User: What surface does this minibinder cover on a plasmid stabilization protein from Bacillota?

Target: MNQIYNVKWSESGLTELARMYGYPSEVKERIYNDSLKRLKHTPIQMARPIPFGEWEGYWARMGLYQVTLIFEVDDHNQTIWIDGIKHKRQDLYWRKSLQSEKNSDQ

Starting binder: NKLEEFLEKGIKEDLKEPEEEEDPEEDYKDEAEDLSEDVKLLFKKAEENEELKDYVKILKKYFEKYKNKSPKALYVALIFLARAIFEIKKNQ

The two are predicted to dock like this:
């Protein structure tokens, strides 16, 4: 039986998302909305523990536009806290996606 | 070997299940490259503990088994390798 989690972004997580340089607000909103869907049913499926550093012991899972969602699981409250977000190759992947988008009144 | 059974069953079970929406293959490839580096660092850290060396040897065997498979298969394998090493460390 799959549990449904409440997915929330902490103040730290929202700050990191807002500070993602080179991402328009629309792309940040897509990342945010996707994270709520991606993590609500089986958050640790396709997720890994982070091996060291300030995020050691947190979970990492792939998100949209090659970001990594960094989160903790509160099983007592059935809540996922997204506390961080990391870029990978945002400039290459992100800019290619925008360049393929057609500029027209649609 | 219980660790080998865990890895074999977990990886194969996740790969058998079709997903309604698949992420692009390029995203799996990119994520697997990054995760491979993380898993290598996990191996190094775990090898510092003499009690874990035999477990790491098994994990390396599975890394070699999957490193030339499809991007999704390698990605799923790497997820289970990372989970296994984290669980082994917790049970010390």
């Amino acid at each position: 039986m799959n549990q449904i989690y409440n997915v929330k972004w902490s103040e730290s997580g929202l700050t990191e998302l807002a500070r993602m340089y080179g991402y328009p607000s629309e792309v940040k909103e897509r990342i945010y909305n996707d994270s709520l869907k991606r993590l609500k049913h089986t958050p640790i499926q396709m997720a890994r523990p982070i091996p060291f550093g300030e995020w050691e012991g947190y979970w990492a899972r792939m998100g949209l536009y090659q970001v990594t969602l960094i989160f903790e699981v509160d099983d007592h409250n059935q809540t996922i806290w997204i506390d961080g977000i990391k870029h990978k190759r945002q400039d290459l992947y992100w800019r290619k996606s925008l360049q393929s988008e057609k500029n027209s009144d649609q | 070997n219980k660790l080998e059974e865990f890895l074999e069953k977990g990886i194969k079970e996740d790969l058998k299940e079709p997903e309604e929406e698949e992420d692009p293959e390029e995203d799996y490839k990119d994520e697997a490259e990054d995760l491979s580096e993380d898993v290598k660092l996990l191996f190094k850290k775990a090898e510092e503990n003499e009690e874990l060396k035999d477990y790491v040897k098994i994990l390396k065997k599975y890394f070699e088994k999957y490193k030339n498979k499809s991007p999704k298969a390698l990605y799923v394998a790497l997820i289970f390798l990372a989970r296994a090493i984290f669980e082994i460390k917790k049970n010390q």

Reply: Mostly loops and strands, mixing the target's nonpolar Met46, Pro49, Pro51, Phe52 and Met62 with its basic Arg38, Arg48 and Lys88. Binder helices 2 and 4 supply most contacts. All structures and binding effects here are computed, reflecting a model's judgment of the interface rather than measurement.

User: What do the binder swaps p.Glu31Gln and p.Arg83Lys do?

Reply: Together they are predicted to strengthen binding, making this mutant the current lead. In helix 2, Gln31 trades salt bridges with target Arg48 and Lys88 for a hydrogen bond to target Thr68. In helix 4, Lys83 bonds to the target backbone at Ile44 and Gln45, where arginine reached Ile44 and Ala47. Either swap could be responsible.

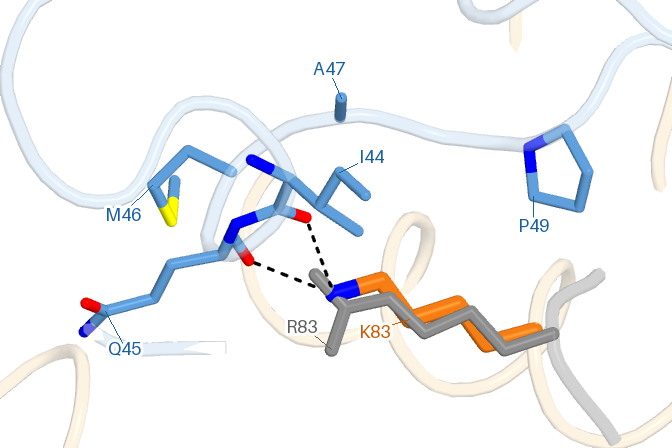
p.Arg83Lys near target Ile44, Gln45 and Ala47, with the old side chain gray, the new orange and target residues blue. Dashes in these pictures mark polar contacts in a single prediction; some don't hold up in repeat predictions, and the text doesn't count them.

User: And p.Leu35Gln with p.Ile79Glu?

Reply: A large predicted loss, with no reliable docking. Binder Leu35 lay against target Arg48, and binder Ile79 against target Met46, Ala47 and Arg48. Polar replacements probably spoil that nonpolar packing.

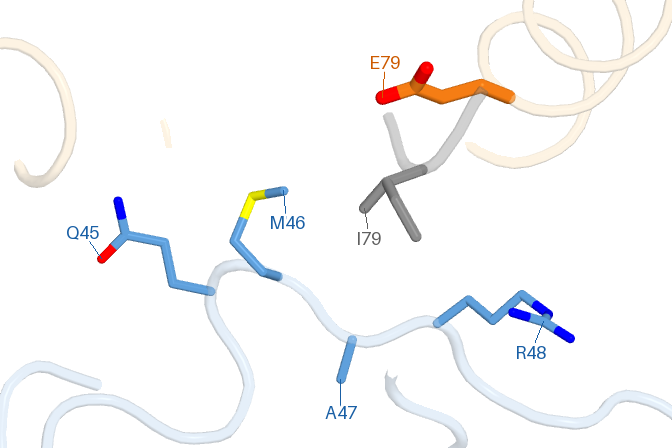
p.Ile79Glu overlaid on the earlier pose, near target Met46, Ala47 and Arg48.

User: What about p.Gln31Met and p.Ile79Arg?

Reply: They are predicted to weaken binding greatly, leaving the binder's placement uncertain. Methionine cannot replace Gln31's hydrogen bond, and arginine would put positive charge beside target Arg48.

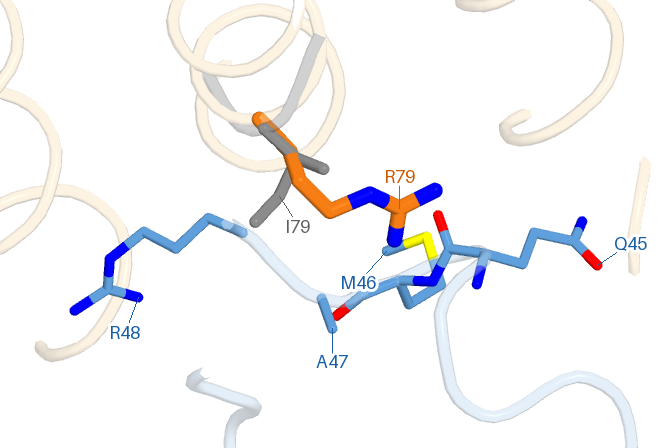
p.Ile79Arg overlaid on the earlier pose, near target Met46 and Arg48.

User: Suppose we make p.Leu35Met and p.Ala82Met?

Reply: This mutant is expected to be a stronger binder and becomes the current lead. Binder Met35 keeps leucine's contact with target Arg48. Binder Ala82 only grazed that arginine, whereas Met82 rests against it and target Pro51, plausibly filling spare room. Binder Gln31 also gains a hydrogen bond to target Arg48.

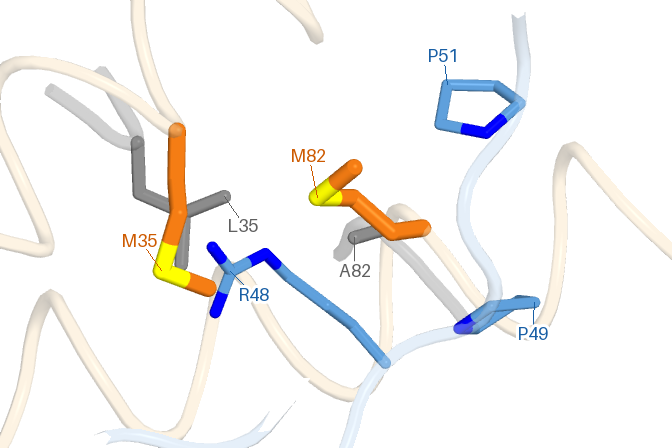
p.Ala82Met and p.Leu35Met near target Arg48 and Pro51.

User: How do p.Ser36Ile and p.Phe86Ala fare?

Reply: They are predicted to be harmless, without improvement, so the current lead stays. Binder position 36 makes no lasting target contact either way. Binder Ala86 still touches target Pro49, suggesting the ring is dispensable.

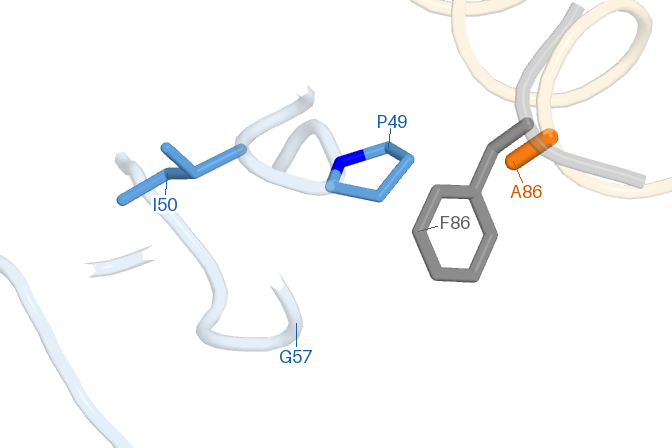
p.Phe86Ala near target Pro49.

User: And p.Glu33Lys, p.Val76Ile, p.Met82Val and p.Lys89Arg?

Reply: A far poorer predicted binder, with no dependable pose. Valine may lack Met82's reach toward target Pro51, and binder Lys33 could repel target Lys88. Binder Val76 skimmed target Met46, and binder Lys89 paired with target Glu56. No single cause is isolated.

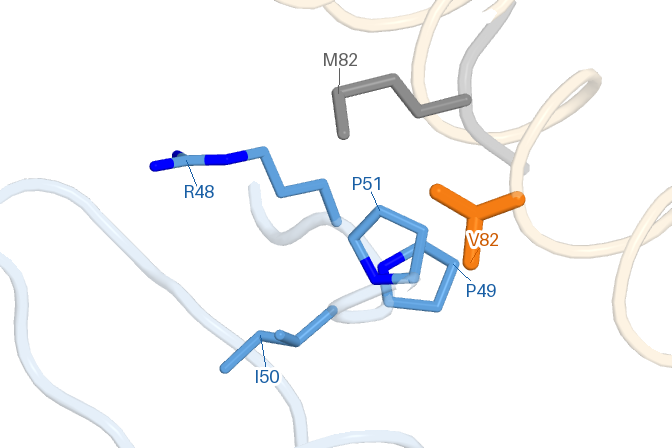
p.Met82Val overlaid on the earlier pose, near target Arg48 and Pro51.

User: What of p.Asp30Gln, p.Gln31Arg, p.Leu41Phe and p.Leu42His?

Reply: These are predicted to be very harmful, and docking becomes uncertain. Binder position 30 loses the charge that paired with target Lys88, while binder Arg31 would face target Arg48. Replacing the leucines may also disturb packing on target Pro51 and Phe52.

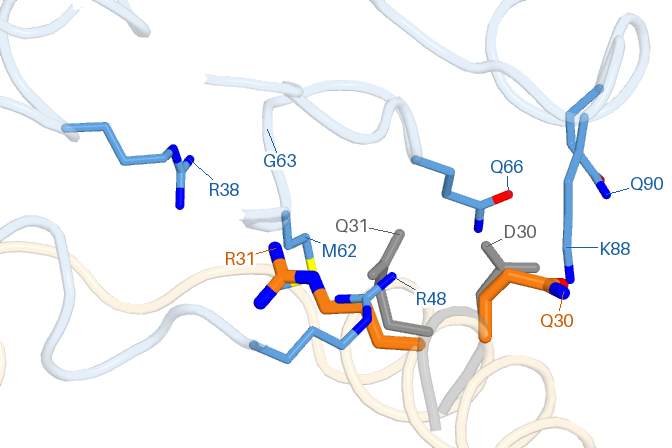
p.Gln31Arg and p.Asp30Gln overlaid on the earlier pose, near target Arg48 and Lys88.

User: And p.Asp30Arg plus p.Ile79Phe?

Reply: Binding is predicted to weaken sharply, and no convincing complex emerges. Binder Arg30 reverses the charge facing target Lys88, and phenylalanine may fit badly where Ile79 sat.

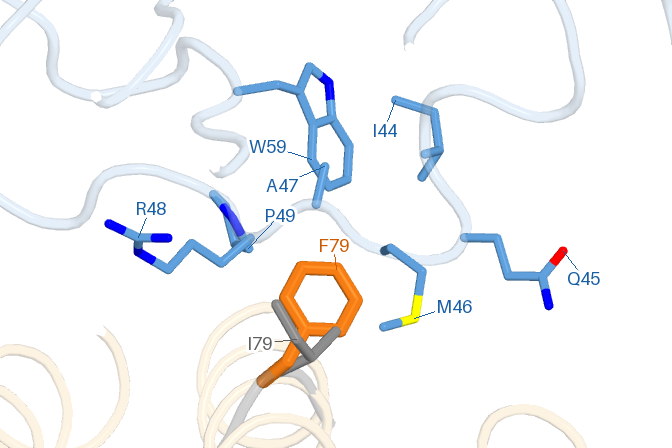
p.Ile79Phe overlaid on the earlier pose, near target Met46, Ala47 and Arg48.

User: What happens with p.Gln31Asp and p.Phe86Tyr?

Reply: A predicted loss, so neither is kept. Binder Asp31 forms a salt bridge with target Arg48 but loses target Thr68, and binder Asp30 loses its bridge to target Lys88. Binder Tyr86 still touches target Pro49. As with the original glutamate, an acid at 31 seems to offer no advantage over glutamine.

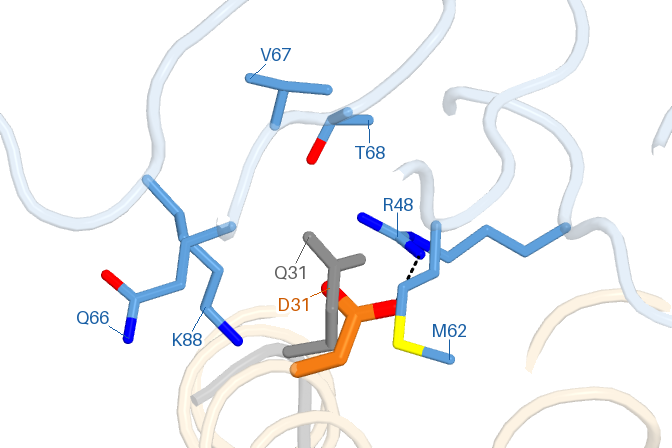
p.Gln31Asp near target Arg48, Thr68 and Lys88.

User: And p.Gln31Asp with p.Met35Tyr?

Reply: This is expected to be a much weaker binder, lacking a trustworthy pose. The previous mutant still docked with Asp31, so suspicion falls on binder Tyr35, whose ring may crowd target Arg48 where methionine fitted.

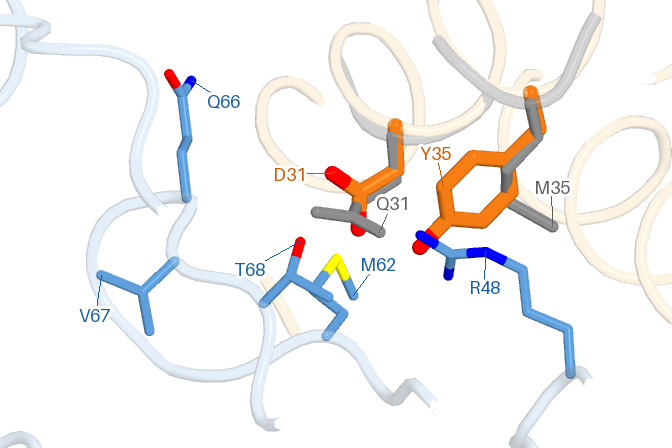
p.Gln31Asp and p.Met35Tyr overlaid on the earlier pose, near target Arg48 and Thr68.

User: How about p.Ser36Ile, p.Leu41Glu, p.Tyr55Asp and p.Phe86Ala?

Reply: The set is predicted to be helpful and becomes the current lead. Binder Glu41 touches target Phe52 as leucine did, Ala86 retains target Pro49, and binder positions 36 and 55 stay off the interface. The swaps at 36 and 86 were neutral together, which points toward the new acids, though the contacts do not explain the improvement.

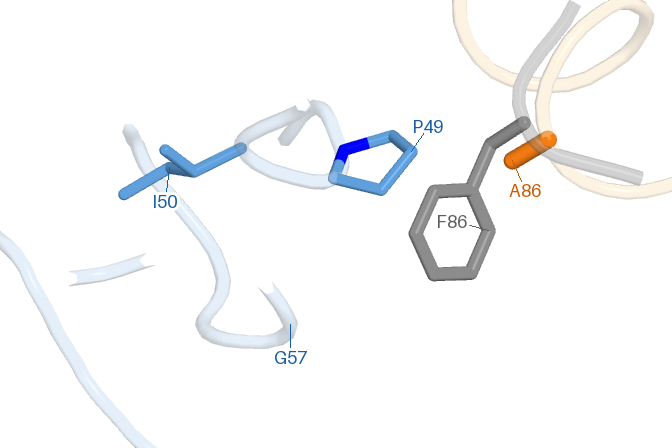
p.Phe86Ala beside target Pro49 and Gly57.

User: And p.Asp23Thr, p.Tyr28His, p.Glu33Gln and p.Lys45Arg?

Reply: That mutant is a poorer predicted binder. Binder loop residue 23 loses its salt bridge to target Arg38, and binder residue 33 its bridge to target Lys88. Binder positions 23 and 28 now only brush target Met62, while Arg45 keeps target Phe52. Lost charge pairing and looser packing may both matter.

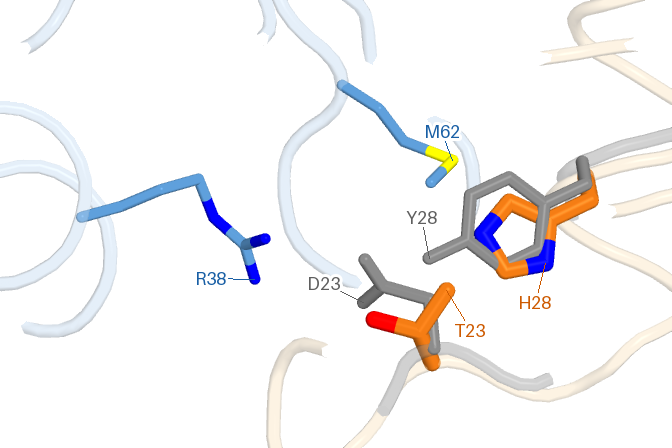
p.Asp23Thr and p.Tyr28His near target Arg38 and Met62.

User: What do p.Asp14Asn and p.Phe80Ile do?

Reply: They bring a predicted gain, and both enter the current lead. In binder helix 1, Asn14 keeps the hydrogen bond to target Gln45 and adds packing on target Met46, which may prefer an uncharged neighbor. Binder position 80 has no persistent target contact, but could contribute indirectly.

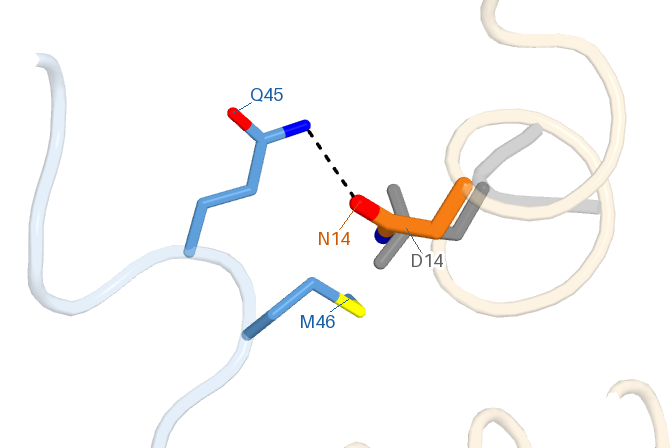
p.Asp14Asn near target Gln45 and Met46.

User: And p.Glu26Arg with p.Asp34Lys?

Reply: The pair is predicted to weaken binding severely. The binder shifts, and its Arg26 settles on target Met62, where glutamate only skirted target Gln66 and Tyr93. Binder Lys34 trades a salt bridge with target Lys88 for a bond to its backbone, and binder Asp23 loses target Arg38. Added positive charge probably suits this basic surface poorly.

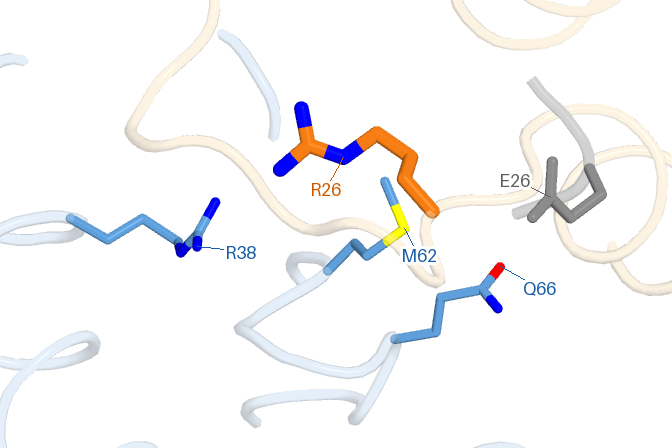
p.Glu26Arg near target Met62 and Gln66, with the old binder overlaid on the new pose.

User: What about p.Asn14Ser and p.Met82Glu?

Reply: A large predicted loss. Binder Ser14 keeps target Gln45 but loses target Met46. Binder Glu82 gains a salt bridge to target Arg48 but gives up packing on it and target Pro51. The pose moves and Gln31's hydrogen bonds disappear, suggesting the bridge cannot compensate.

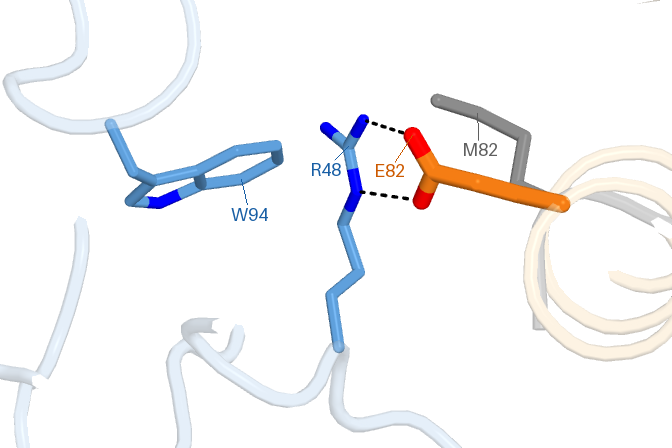
p.Met82Glu near target Arg48, with the old binder overlaid on the new pose.

User: And p.Ile11Val, p.Tyr28Asp, p.Glu48Asp and p.Ile79Leu?

Reply: The result is a much poorer predicted binder. Binder Leu79 preserves isoleucine's contacts, and binder positions 11 and 48 make no steady ones. Binder Asp28 scarcely reaches target Met62, however, and binder Asp23 loses target Arg38 and Met62. Removing the tyrosine may loosen this edge, though that swap is not isolated.

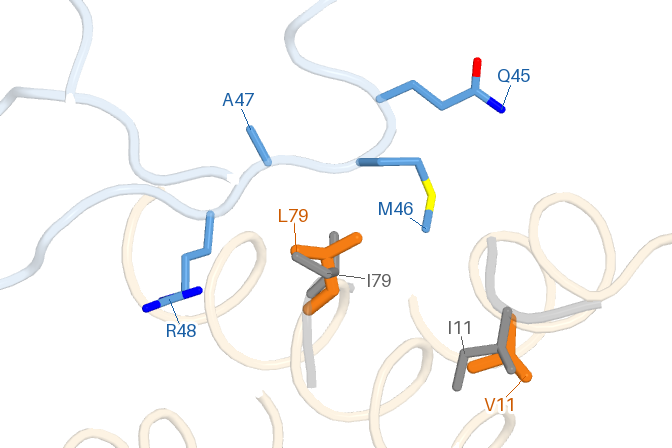
p.Ile79Leu and p.Ile11Val, with target Met46, Ala47 and Arg48.

User: Which design comes out best?

Reply: The current lead, a far better predicted binder than the start, with a confidently modelled interface. It carries p.Asp14Asn, p.Glu31Gln, p.Leu35Met, p.Ser36Ile, p.Leu41Glu, p.Tyr55Asp, p.Phe80Ile, p.Ala82Met, p.Arg83Lys and p.Phe86Ala.

Its sequence: NKLEEFLEKGIKENLKEPEEEEDPEEDYKDQAEDMIEDVKELFKKAEENEELKDDVKILKKYFEKYKNKSPKALYVALIILMKAIAEIKKNQ

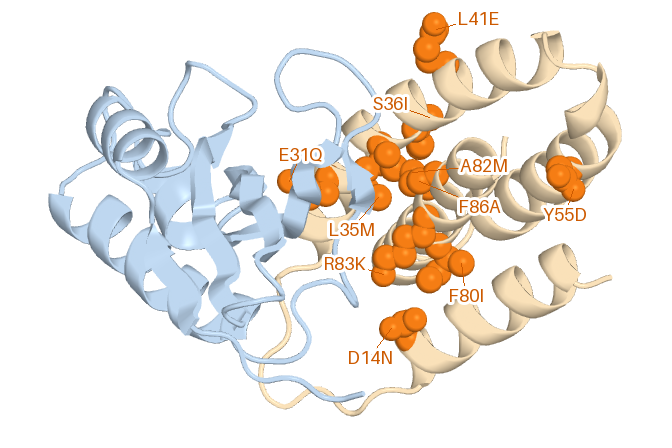
The final complex, target pale blue and binder pale orange, with side chains changed from the start as orange spheres.

User: So what does this target want?

Reply: The predictions favor nonpolar packing around target Arg48 from binder Met35, Ile79 and Met82, with neutral Gln31 hydrogen bonding to target Arg48 and Thr68. They favor binder acids at 23 for target Arg38 and at 30, 33 and 34 for target Lys88. Binder Tyr28 covers target Met62, Leu42 covers target Pro51 and Phe52, and Asn14, Tyr75 and Lys83 hydrogen bond to the target loop from Ile44 to Met46. Alanine suffices at binder position 86.

Since swaps came in groups, individual preferences remain inferences. The predictions argue against positive charge facing target Arg48 or Lys88, charged side chains at binder positions 79 and 82, rings at 35 or 79, and shrinking binder Tyr28.